# Designing an antibody Fv against a mannitol repressor

The target is the mannitol repressor from Algoriphagus, possibly a single domain of it: MGDKVDPLLELAVWGNLDRFSDYSLILLNGHVFLEKIIEIALKRMGDPDPEKLSFYSKVIRLKHLLGQSPHSDSIIYSLTELNRLRNKLAHEFKYDAKNGEFHSWSEHIHLNFEGEKYTKFTQRTKIVHAFSFLAINILEASNQE

The starting Fv, with VH and VL each numbered sequentially: VH: EVQLQESGPSLVKPSQTLSLTCSVTGDSVTSNLWSWIRKFPGNKLEYMGYINSNGYTLYHPSLKSRISITRDTSKNQYYLQLNSVTTEDTATYYCARYVMDYWGQGTSVTVSS VL: DIVLTQSPATLSVTPGDSVSLSCRASQSSQTVIHWYQQKSHESPRLLIKYTSLLVSGIPSRFSGSGSGTDFTLSINSVETEDFGMYFCQQESLDSNTFGGGTKLEIK

Structure prediction before any mutation:
Amino acid sequence: MGDKVDPLLELAVWGNLDRFSDYSLILLNGHVFLEKIIEIALKRMGDPDPEKLSFYSKVIRLKHLLGQSPHSDSIIYSLTELNRLRNKLAHEFKYDAKNGEFHSWSEHIHLNFEGEKYTKFTQRTKIVHAFSFLAINILEASNQE
Amino acid sequence: EVQLQESGPSLVKPSQTLSLTCSVTGDSVTSNLWSWIRKFPGNKLEYMGYINSNGYTLYHPSLKSRISITRDTSKNQYYLQLNSVTTEDTATYYCARYVMDYWGQGTSVTVSS
Amino acid sequence: DIVLTQSPATLSVTPGDSVSLSCRASQSSQTVIHWYQQKSHESPRLLIKYTSLLVSGIPSRFSGSGSGTDFTLSINSVETEDFGMYFCQQESLDSNTFGGGTKLEIK
């Protein structure tokens, strides 16, 4: 039973995202992955039942529990933007996940979060890696900075 | 069971500082978020602000220049301080755990000469 | 600032009627709505959180819905204990505000 995200589980989920060549599948599955990460963070910070919340409600709650700092602001911005992209994919018949917005989302994450940067990766691989970056930073921030 | 109780003066003179205490039992002021809300005559509610587990505060923009929310973890209490009050600050003041599933009973404060 | 407009200001009904209380936000930015009941001489009571989630212990005749700028609290078959004030509260990333309230009273 896991009330916390196991670092090995994070690596396994990241590996599952890397199997997709389709940007739409990466976006949809990455969004689900991050939703679970947010749930874990919310439980750590005292939220009794985060699983019932929509993705955006989880982000609002996370914002208030983290407080305001340059680091937490970057987390909240990245999550809000990801949710906007997923909603466009879900609601726009011809939305193209390769239109550059998803890449820009990943570039924001690579620029604003500390960690090893993989400058030799393709755009797709940088996008997948951005999910791991964001997940680790959410979990670290939930440890009562 | 989480319980909250407000305490403080019922009468404050204009230009003075209103200071209220919320005493919390059944939970720690170092977890979750802890709020102050007030209800004006005429049944209008205003969300005044909160303090979170890390001590970060968020205030209503109209109050930002004169409000302070603080806490004392050893007493498991958190506080409202509202500077430079006017008669427009006359209200019933509530403390509550966010999102506001537990409320204090409220304390009536009149600002009058 | 997001302004919430609740309507009607007063709603007079007979027990057994089904009613809807409106809460309209001034901006369509992503927000969620919480709904509270306050009876005379009592503290507010949370009924619905995050737009549509019924709080444990609240009767199932209460429900919440809405999105964008338009939100609704519904009460199916009003009971005598339901009369009182109803407030919506918006929560967004940077703001928390209350609506002006709707008084639900016996006809």
């Amino acid at each position: 039973m896991g009330d916390k995200v196991d670092p090995l589980l994070e690596l396994a989920v990241w590996g599952n995202l890397d199997r997709f060549s389709d940007y739409s599948l990466i976006l949809l599955n990455g969004h689900v992955f991050l939703e679970k990460i947010i749930e874990i963070a919310l439980k750590r910070m005292g939220d009794p039942d985060p699983e019932k919340l929509s993705f955006y409600s989880k982000v609002i709650r996370l914002k208030h529990l983290l407080g305001q700092s340059p680091h937490s602001d970057s987390i909240i911005y990245s999550l809000t933007e990801l949710n906007r992209l997923r909603n466009k994919l879900a609601h726009e018949f011809k939305y193209d996940a390769k239109n550059g917005e998803f890449h820009s989302w990943s570039e924001h994450i690579h620029l604003n979060f500390e960690g090893e940067k993989y400058t030799k990766f393709t755009q797709r691989t940088k996008i997948v890696h951005a999910f791991s970056f964001l997940a680790i930073n959410i979990l670290e921030a939930s440890n009562q900075e | 069971e989480v319980q909250l109780q407000e305490s403080g003066p019922s009468l404050v003179k204009p230009s003075q500082t209103l200071s209220l205490t919320c005493s919390v039992t059944g939970d720690s002021v170092t977890s979750n978020l802890w709020s102050w809300i007030r209800k004006f005559p005429g049944n209008k509610l205003e969300y005044m602000g909160y303090i979170n587990s890390n001590g970060y505060t968020l205030y209503h923009p109209s109050l930002k220049s004169r409000i302070s929310i603080t806490r004392d973890t050893s007493k498991n209490q958190y506080y409202l301080q509202l500077n430079s009050v006017t008669t427009e600050d006359t209200a019933t003041y509530y403390c509550a755990r966010y999102v506001m599933d537990y409320w204090g009973q409220g304390t009536s404060v009149t600002v009058s000469s | 600032d997001i302004v919430l407009t609740q309507s009607p200001a007063t709603l007079s009904v007979t027990p057994g009627d089904s009613v809807s209380l409106s809460c309209r936000a001034s901006q369509s930015s992503q927000t969620v709505i919480h709904w509270y009941q306050q009876k005379s001489h009592e503290s507010p009571r949370l009924l619905i959180k995050y737009t549509s989630l019924l709080v444990s212990g609240i009767p199932s005749r209460f429900s919440g819905s809405g999105s964008g700028t338009d939100f609704t609290l519904s009460i199916n078959s009003v009971e005598t204990e339901d009369f009182g004030m109803y407030f919506c509260q918006q929560e967004s990333l940077d703001s928390n505000t209350f609506g002006g309230g709707t008084k639900l009273e016996i006809k």

All structures and binding effects here are model predictions, so experiments might show something different.

Round 1. Is there any binding benefit from VH Tyr50→Ser, VH Tyr56→Lys and VL Asp94→Asn? Result: None; they are a large predicted liability. In the incumbent, the best design so far, VH Tyr50 packs and hydrogen-bonds with target His64, VH Tyr56 covers target Gly67 and Gln68, and VL Asp94 forms a salt bridge with target Lys63. The variant cannot be placed reliably, perhaps because two rings and a negative charge disappear together.

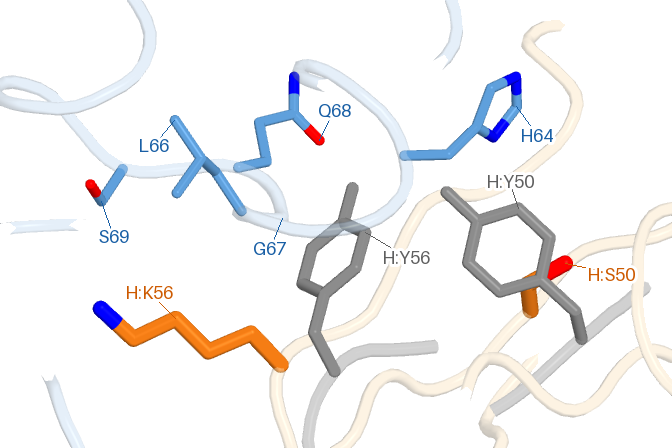
VH Tyr56→Lys and Tyr50→Ser, with old side chains in gray and new in orange, near target His64, Gly67 and Gln68 in blue. Each close-up shows one of several predicted models, with close polar atoms joined by dashes; only those that persist from model to model count as bonds in the text.

Round 2. Do VH Leu33→Gly, VH Tyr50→Trp and VL Tyr50→His affect binding? Result: They seem to: predicted binding weakens sharply. Glycine removes the side chain lying against target His64 and Leu65, tryptophan brings more bulk and no hydroxyl for His64, and histidine offers target Leu53 and Ser57 a smaller ring. Any of these could matter, but no dependable pose emerges to show new contacts.

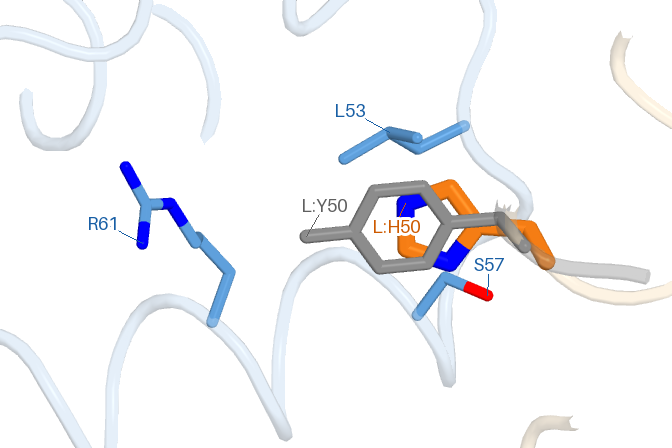
VL Tyr50→His, laid onto the incumbent's pose, with target Leu53, Ser57 and Arg61.

Round 3. Is the variant with VL Tyr50→Phe and VL Asn96→His worse at binding than the incumbent? Result: Yes, it is predicted to be worse. Phenylalanine keeps tyrosine's packing against target Leu53 and Ser57 and adds Arg61, while the new histidine rests on target His64, which asparagine only grazes. These added contacts do not explain the loss.

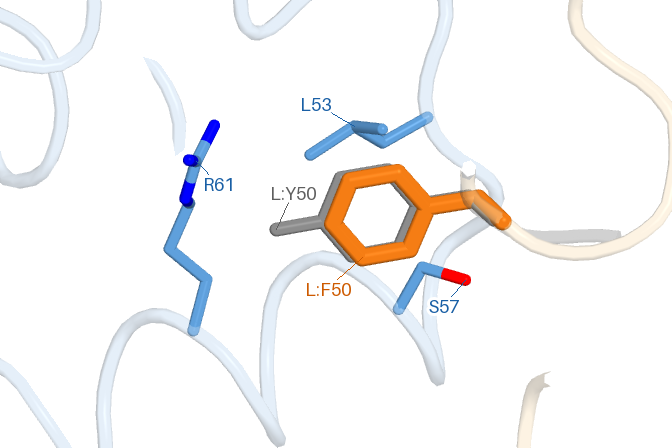
VL Tyr50→Phe beside target Leu53, Ser57 and Arg61.

Round 4. After VH Asn32→Arg and VL Leu93→His, is the Fv a worse binder than the incumbent? Result: Yes, its computed binding is far worse. VH Asn32 hydrogen-bonds to target Arg61, and VL Leu93 nestles among target Tyr56, Val59, Ile60 and Lys63. The variant's placement is uncertain. Arginine may repel Arg61, and polar histidine may suit the leucine's greasy patch poorly.

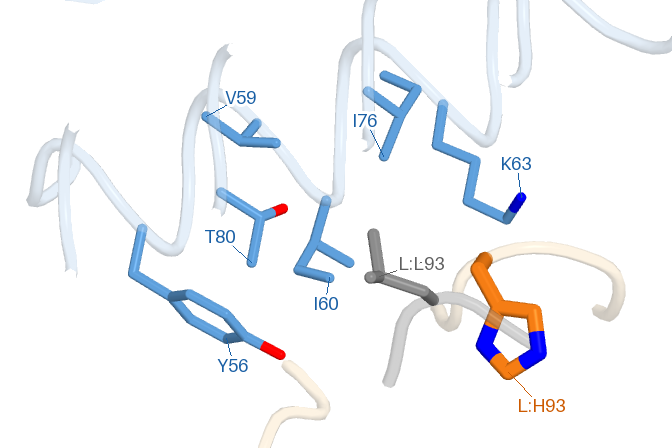
VL Leu93→His among target Tyr56, Val59, Ile60 and Lys63.

Round 5. Would you keep or drop the variant with VH Tyr50→His and VL Leu93→Ile? Result: Drop it; predicted binding suffers. VH His50 loses tyrosine's hold on target His64. VL Ile93 still packs against target Tyr56 and Ile60 and reaches Ile76, but leaves Val59. The Fv also shifts, gaining contacts with target Gln68 and Asn83 while losing the hydrogen bonds from VH Asn32 to target Arg61 and VH Asn52 to target His64.

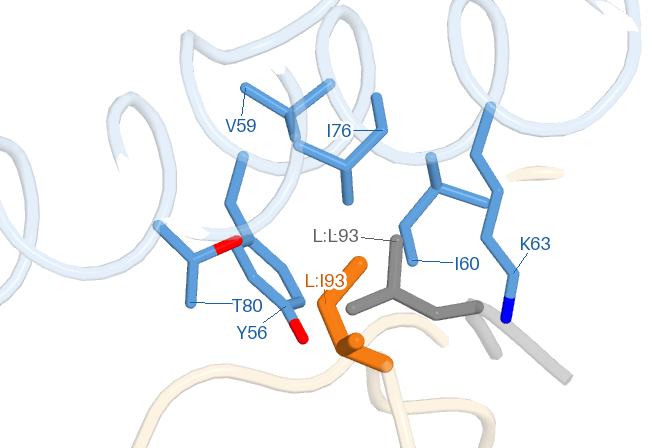
VL Leu93→Ile with target Tyr56, Val59, Ile60, Lys63 and Ile76.

Round 6. Would VH Tyr50→Ser, VL Tyr50→Trp and VL Ser92→Met be a gain or a loss for binding? Result: A large predicted loss. VH Tyr50 and the VL Ser92 backbone both hydrogen-bond to target His64, so shrinking one residue and enlarging the other may disturb that site. Tryptophan could also crowd target Leu53 and Ser57. Without a trustworthy pose, both ideas remain conjecture.

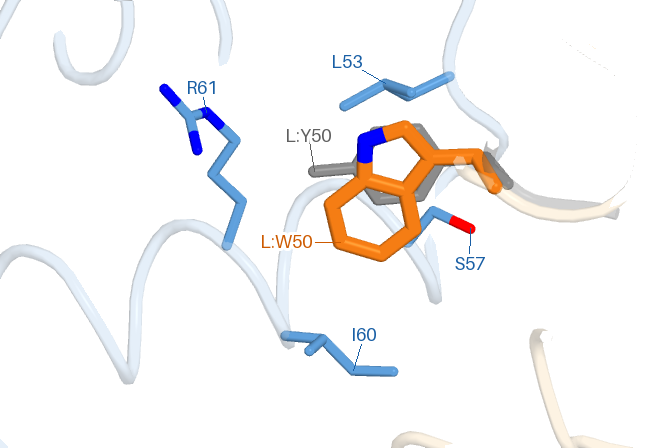
VL Tyr50→Trp near target Leu53, Ser57, Ile60 and Arg61.

Round 7. Does any binding benefit come from VH Tyr50→His with VL Ser92→Leu? Result: None; the pair is a severe liability in the model. The same two partners of target His64 change, and the Fv finds no convincing position. Histidine may be too short to replace the tyrosine's hydrogen bond, and leucine's bulk could displace the backbone that makes the other.

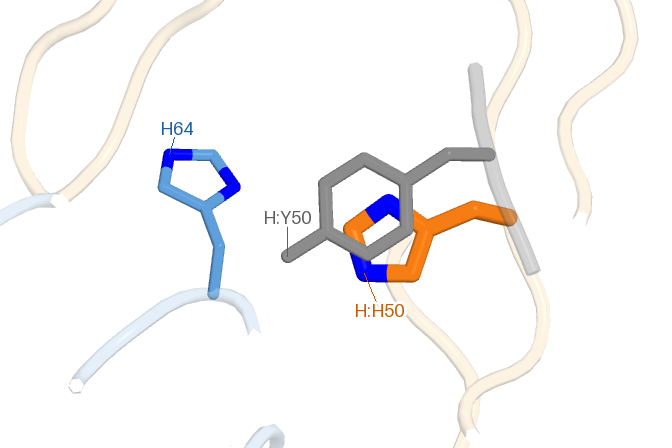
VH Tyr50→His next to target His64.

Round 8. Do VH Tyr50→Phe, VH Val99→Ala and VL Glu91→His change how the Fv binds? Result: They seem to: modelled binding becomes much weaker. Phenylalanine keeps the ring but lacks the hydroxyl that bonds to target His64. That may matter, although VL Glu91 also packs against target Ile60 and His64, and VH Val99 brushes target Arg61. The new contacts are unresolved, and no single mutation can be blamed.

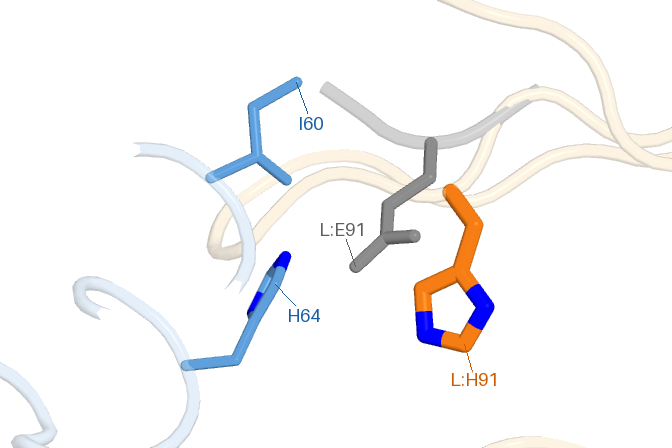
VL Glu91→His, laid onto the incumbent's pose, with target Ile60 and His64.

Round 9. Does the variant with VL Tyr50→Thr and VL Leu53→Phe bind worse than the incumbent? Result: Yes, worse by prediction. Small threonine only skims target Leu53 and Ser57, which tyrosine covers, and phenylalanine hardly meets target Lys52, where leucine packs. New contacts elsewhere, including VL Val32 with target Ser57, apparently do not make up for the looser fit.

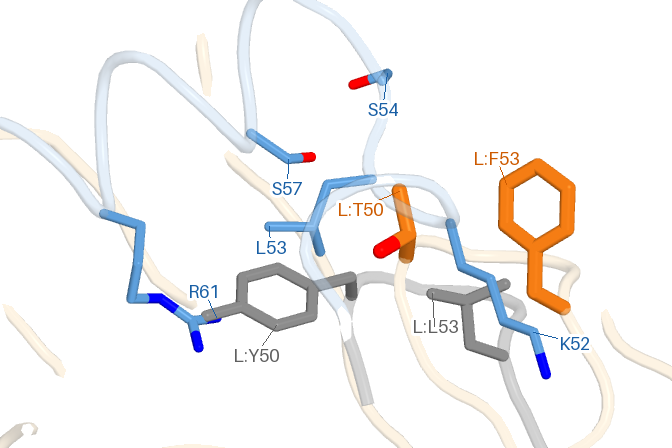
VL Tyr50→Thr and Leu53→Phe with target Lys52, Leu53, Ser54 and Ser57.

Round 10. Is the Fv a worse binder after VH Ser53→Arg, VL Gln30→Asn and VL Leu53→Ile? Result: No, it is predicted to bind better, and it becomes the incumbent. VH Ser53 hydrogen-bonds only to target Gln144, whereas arginine lies along target Met45 and bonds to the backbone of Leu65, Ala141 and Gln144. Its length and multiple donors suit such scattered carbonyls. VL Asn30 stays against target Tyr56 but loses a backbone hydrogen bond, and VL Ile53 touches target Leu53 as well as Lys52. Arginine is a plausible contributor, though its effect is not isolated.

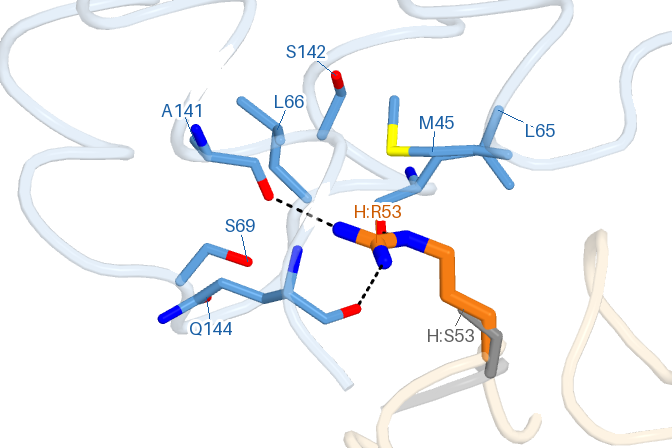
VH Ser53→Arg among target Met45, Leu65, Ala141 and Gln144.

Round 11. Would you keep or drop VL Ser29→Val with VL Thr31→Asp? Result: Either way; predicted binding hardly shifts, so the incumbent stays. Neither original residue touches the target consistently, nor does valine. Aspartate gains hydrogen bonds to target Ser54 and Ser57, and VL Lys49 pairs with target Asp49, but the salt bridge from VL Asp94 to target Lys63 disappears. Gains and losses may cancel.

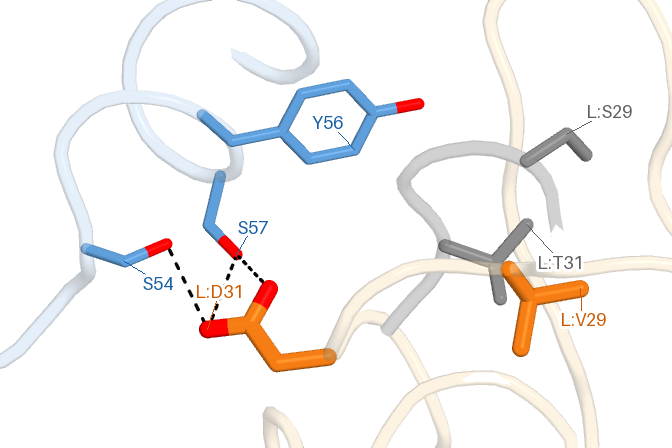
VL Thr31→Asp and Ser29→Val near target Ser54, Tyr56 and Ser57, with the incumbent laid onto the new pose.

Round 12. Would VH Tyr56→Ser, VL Ser29→Val and VL Thr31→Asp be a gain or a loss? Result: Neither one in the model, and the incumbent stands. VL Asp31 again bonds to target Ser54 and Ser57. VH Ser56 gives up most of the ring's contact with target Gly67 and Gln68, and VH Asn32 loses hydrogen bonds to target Met45, Gly46 and Arg61. Comparison with round 11 suggests that this ring is dispensable.

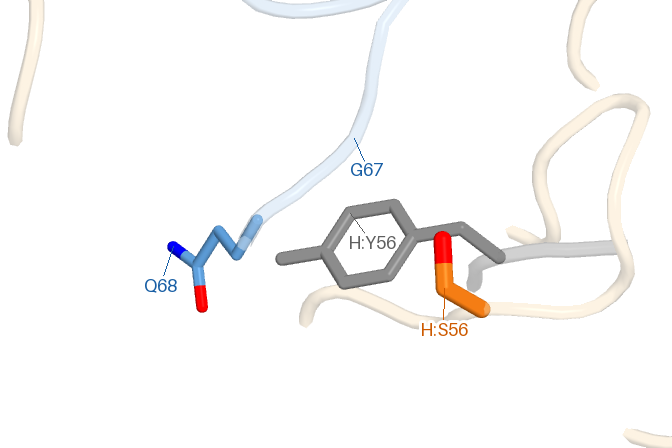
VH Tyr56→Ser beside target Gly67 and Gln68.

Round 13. Is there any binding benefit from VH Ser31→Tyr and VL Glu91→Ser? Result: None; they are a predicted liability. Tyrosine settles onto target Met45 and Gly46, which VH Ser31 scarcely reaches, but shortening VL Glu91 removes most of its packing against target Ile60. A hydrogen bond from VH Asn54 to target Ser69 also goes. These losses may outweigh the added ring.

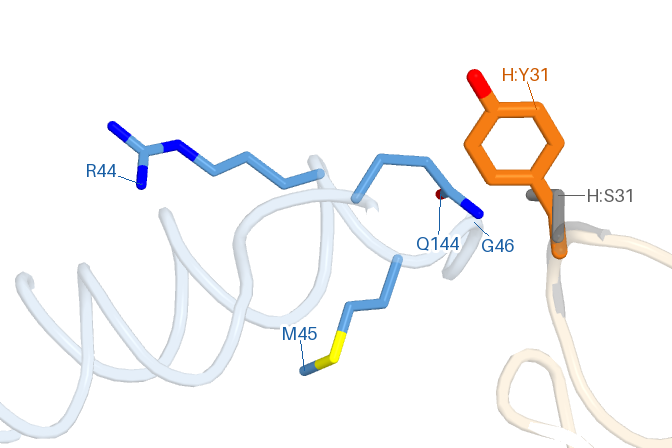
VH Ser31→Tyr near target Arg44, Met45, Gly46 and Gln144.

Round 14. Do VH Tyr56→Asp and VH Leu58→Lys affect binding? Result: They seem to: computed binding weakens. Aspartate only brushes the target loop from Leu66 to Gln68 where tyrosine rests, and lysine loses leucine's faint contact with target His64. VH Arg53 also lets go of the target Gln144 backbone. Since serine is tolerated at VH position 56, the new charges are likelier causes than the missing ring.

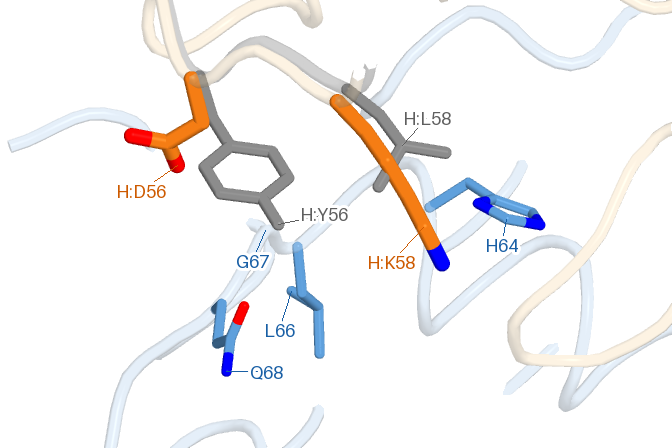
VH Tyr56→Asp and Leu58→Lys with target His64, Leu66, Gly67 and Gln68.

Round 15. Is the variant with VH Leu33→Pro, VH Tyr50→Asn and VH Leu58→Tyr worse at binding than the incumbent? Result: Yes, it is expected to be far worse. All three original residues border target His64, VH Leu58 only lightly, and the variant yields no reliable complex. Asparagine lacks tyrosine's reach, proline may distort its loop, and the new tyrosine could crowd the site.

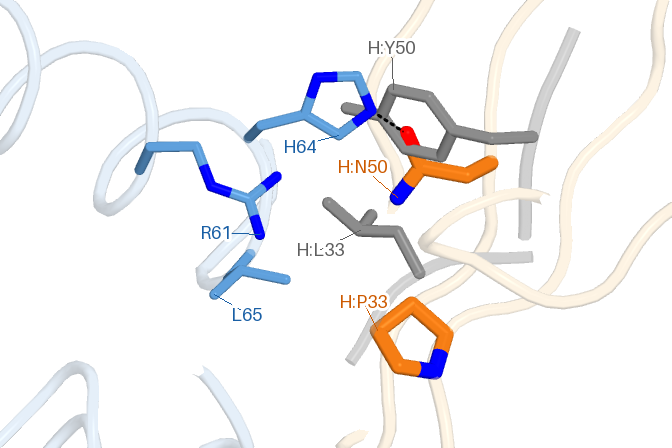
VH Leu33→Pro and Tyr50→Asn near target Arg61, His64 and Leu65.

Round 16. Does the Fv bind worse than the incumbent after VH Tyr56→Ser and VH Met100→Gly? Result: No, it binds better in the model, and both mutations carry forward. Where tyrosine lies over target Gly67 and Gln68, serine packs against Gly67 and hydrogen-bonds to the Gln68 backbone. Nearby, VH Arg53 and Asn54 gain bonds to the backbone of target Ser142 and Leu66, respectively. Neither residue at VH position 100 makes lasting contact with the target. Because the serine brings no gain in round 12, glycine may help indirectly, or serine's value may depend on the accompanying mutations.

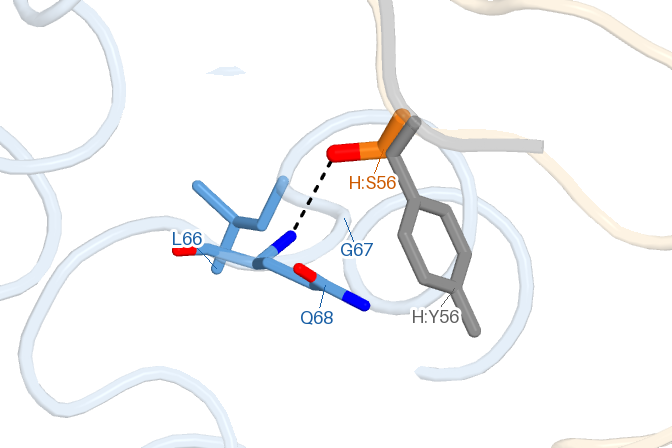
VH Tyr56→Ser with target Leu66, Gly67 and Gln68.

Round 17. Would you keep or drop VH Ser56→Thr with VL Asn96→Ile? Result: Keep it; predicted binding improves, making this the incumbent. Threonine preserves serine's hydrogen bond to the target Gln68 backbone and packs against both Gly67 and Gln68, plausibly through its extra methyl group. Isoleucine gives up asparagine's marginal contact with target His64. The contacts point toward threonine, but either mutation could contribute.

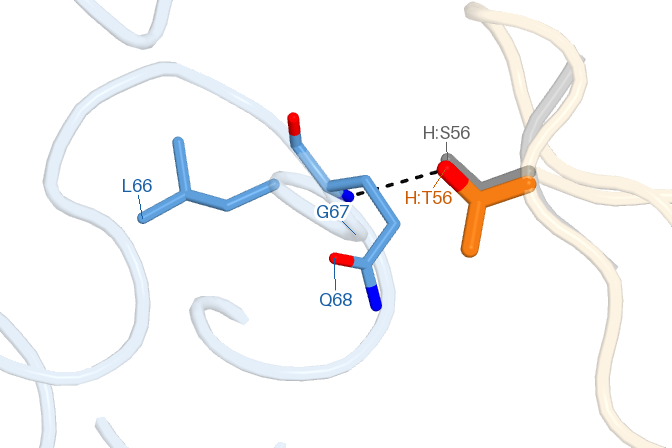
VH Ser56→Thr beside target Leu66, Gly67 and Gln68.

The best design overall comes from round 17 and is predicted to bind far better than the start. It carries VH Ser53→Arg, Tyr56→Thr and Met100→Gly, together with VL Gln30→Asn, Leu53→Ile and Asn96→Ile.

Its sequence: VH: EVQLQESGPSLVKPSQTLSLTCSVTGDSVTSNLWSWIRKFPGNKLEYMGYINRNGTTLYHPSLKSRISITRDTSKNQYYLQLNSVTTEDTATYYCARYVGDYWGQGTSVTVSS VL: DIVLTQSPATLSVTPGDSVSLSCRASQSSNTVIHWYQQKSHESPRLLIKYTSILVSGIPSRFSGSGSGTDFTLSINSVETEDFGMYFCQQESLDSITFGGGTKLEIK

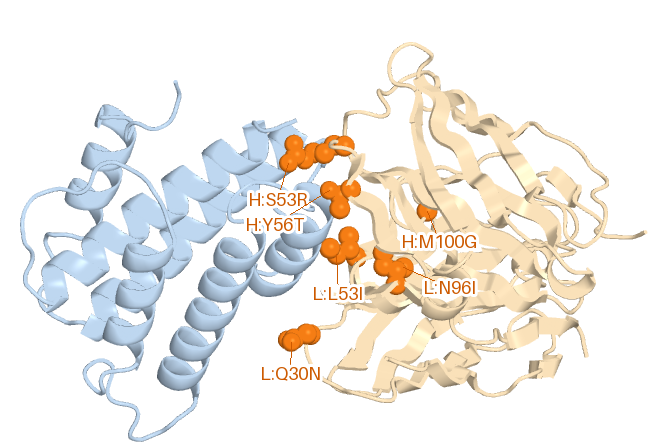
The whole final complex, with the target in pale blue, the Fv in pale orange and side chains that differ from the start as orange spheres.

For this target, the predictions favor a binder that surrounds the helix bearing Ile60, Arg61 and His64. Target His64 takes a ring and hydroxyl from VH Tyr50, packing from VH Leu33 and VL Glu91, and hydrogen bonds from VH Asn52 and the VL Ser92 backbone. Target Arg61 pairs with neutral hydrogen-bonding side chains, VH Asn32 and Tyr98. Aliphatic VL Leu93 suits the patch around target Tyr56, Val59 and Ile60, while aromatic VL Tyr50 covers target Leu53 and Ser57.

The favored designs also engage exposed target backbone, with a long donor, arginine, at VH position 53 and a small hydroxyl-bearing residue at VH position 56. The predictions discourage replacing VH Tyr50, VL Tyr50, VL Glu91 or VL Leu93, and adding charge at VH positions 32, 56 and 58. Every such variant fares worse in the model, although each carries several mutations, so the individual costs are inferred.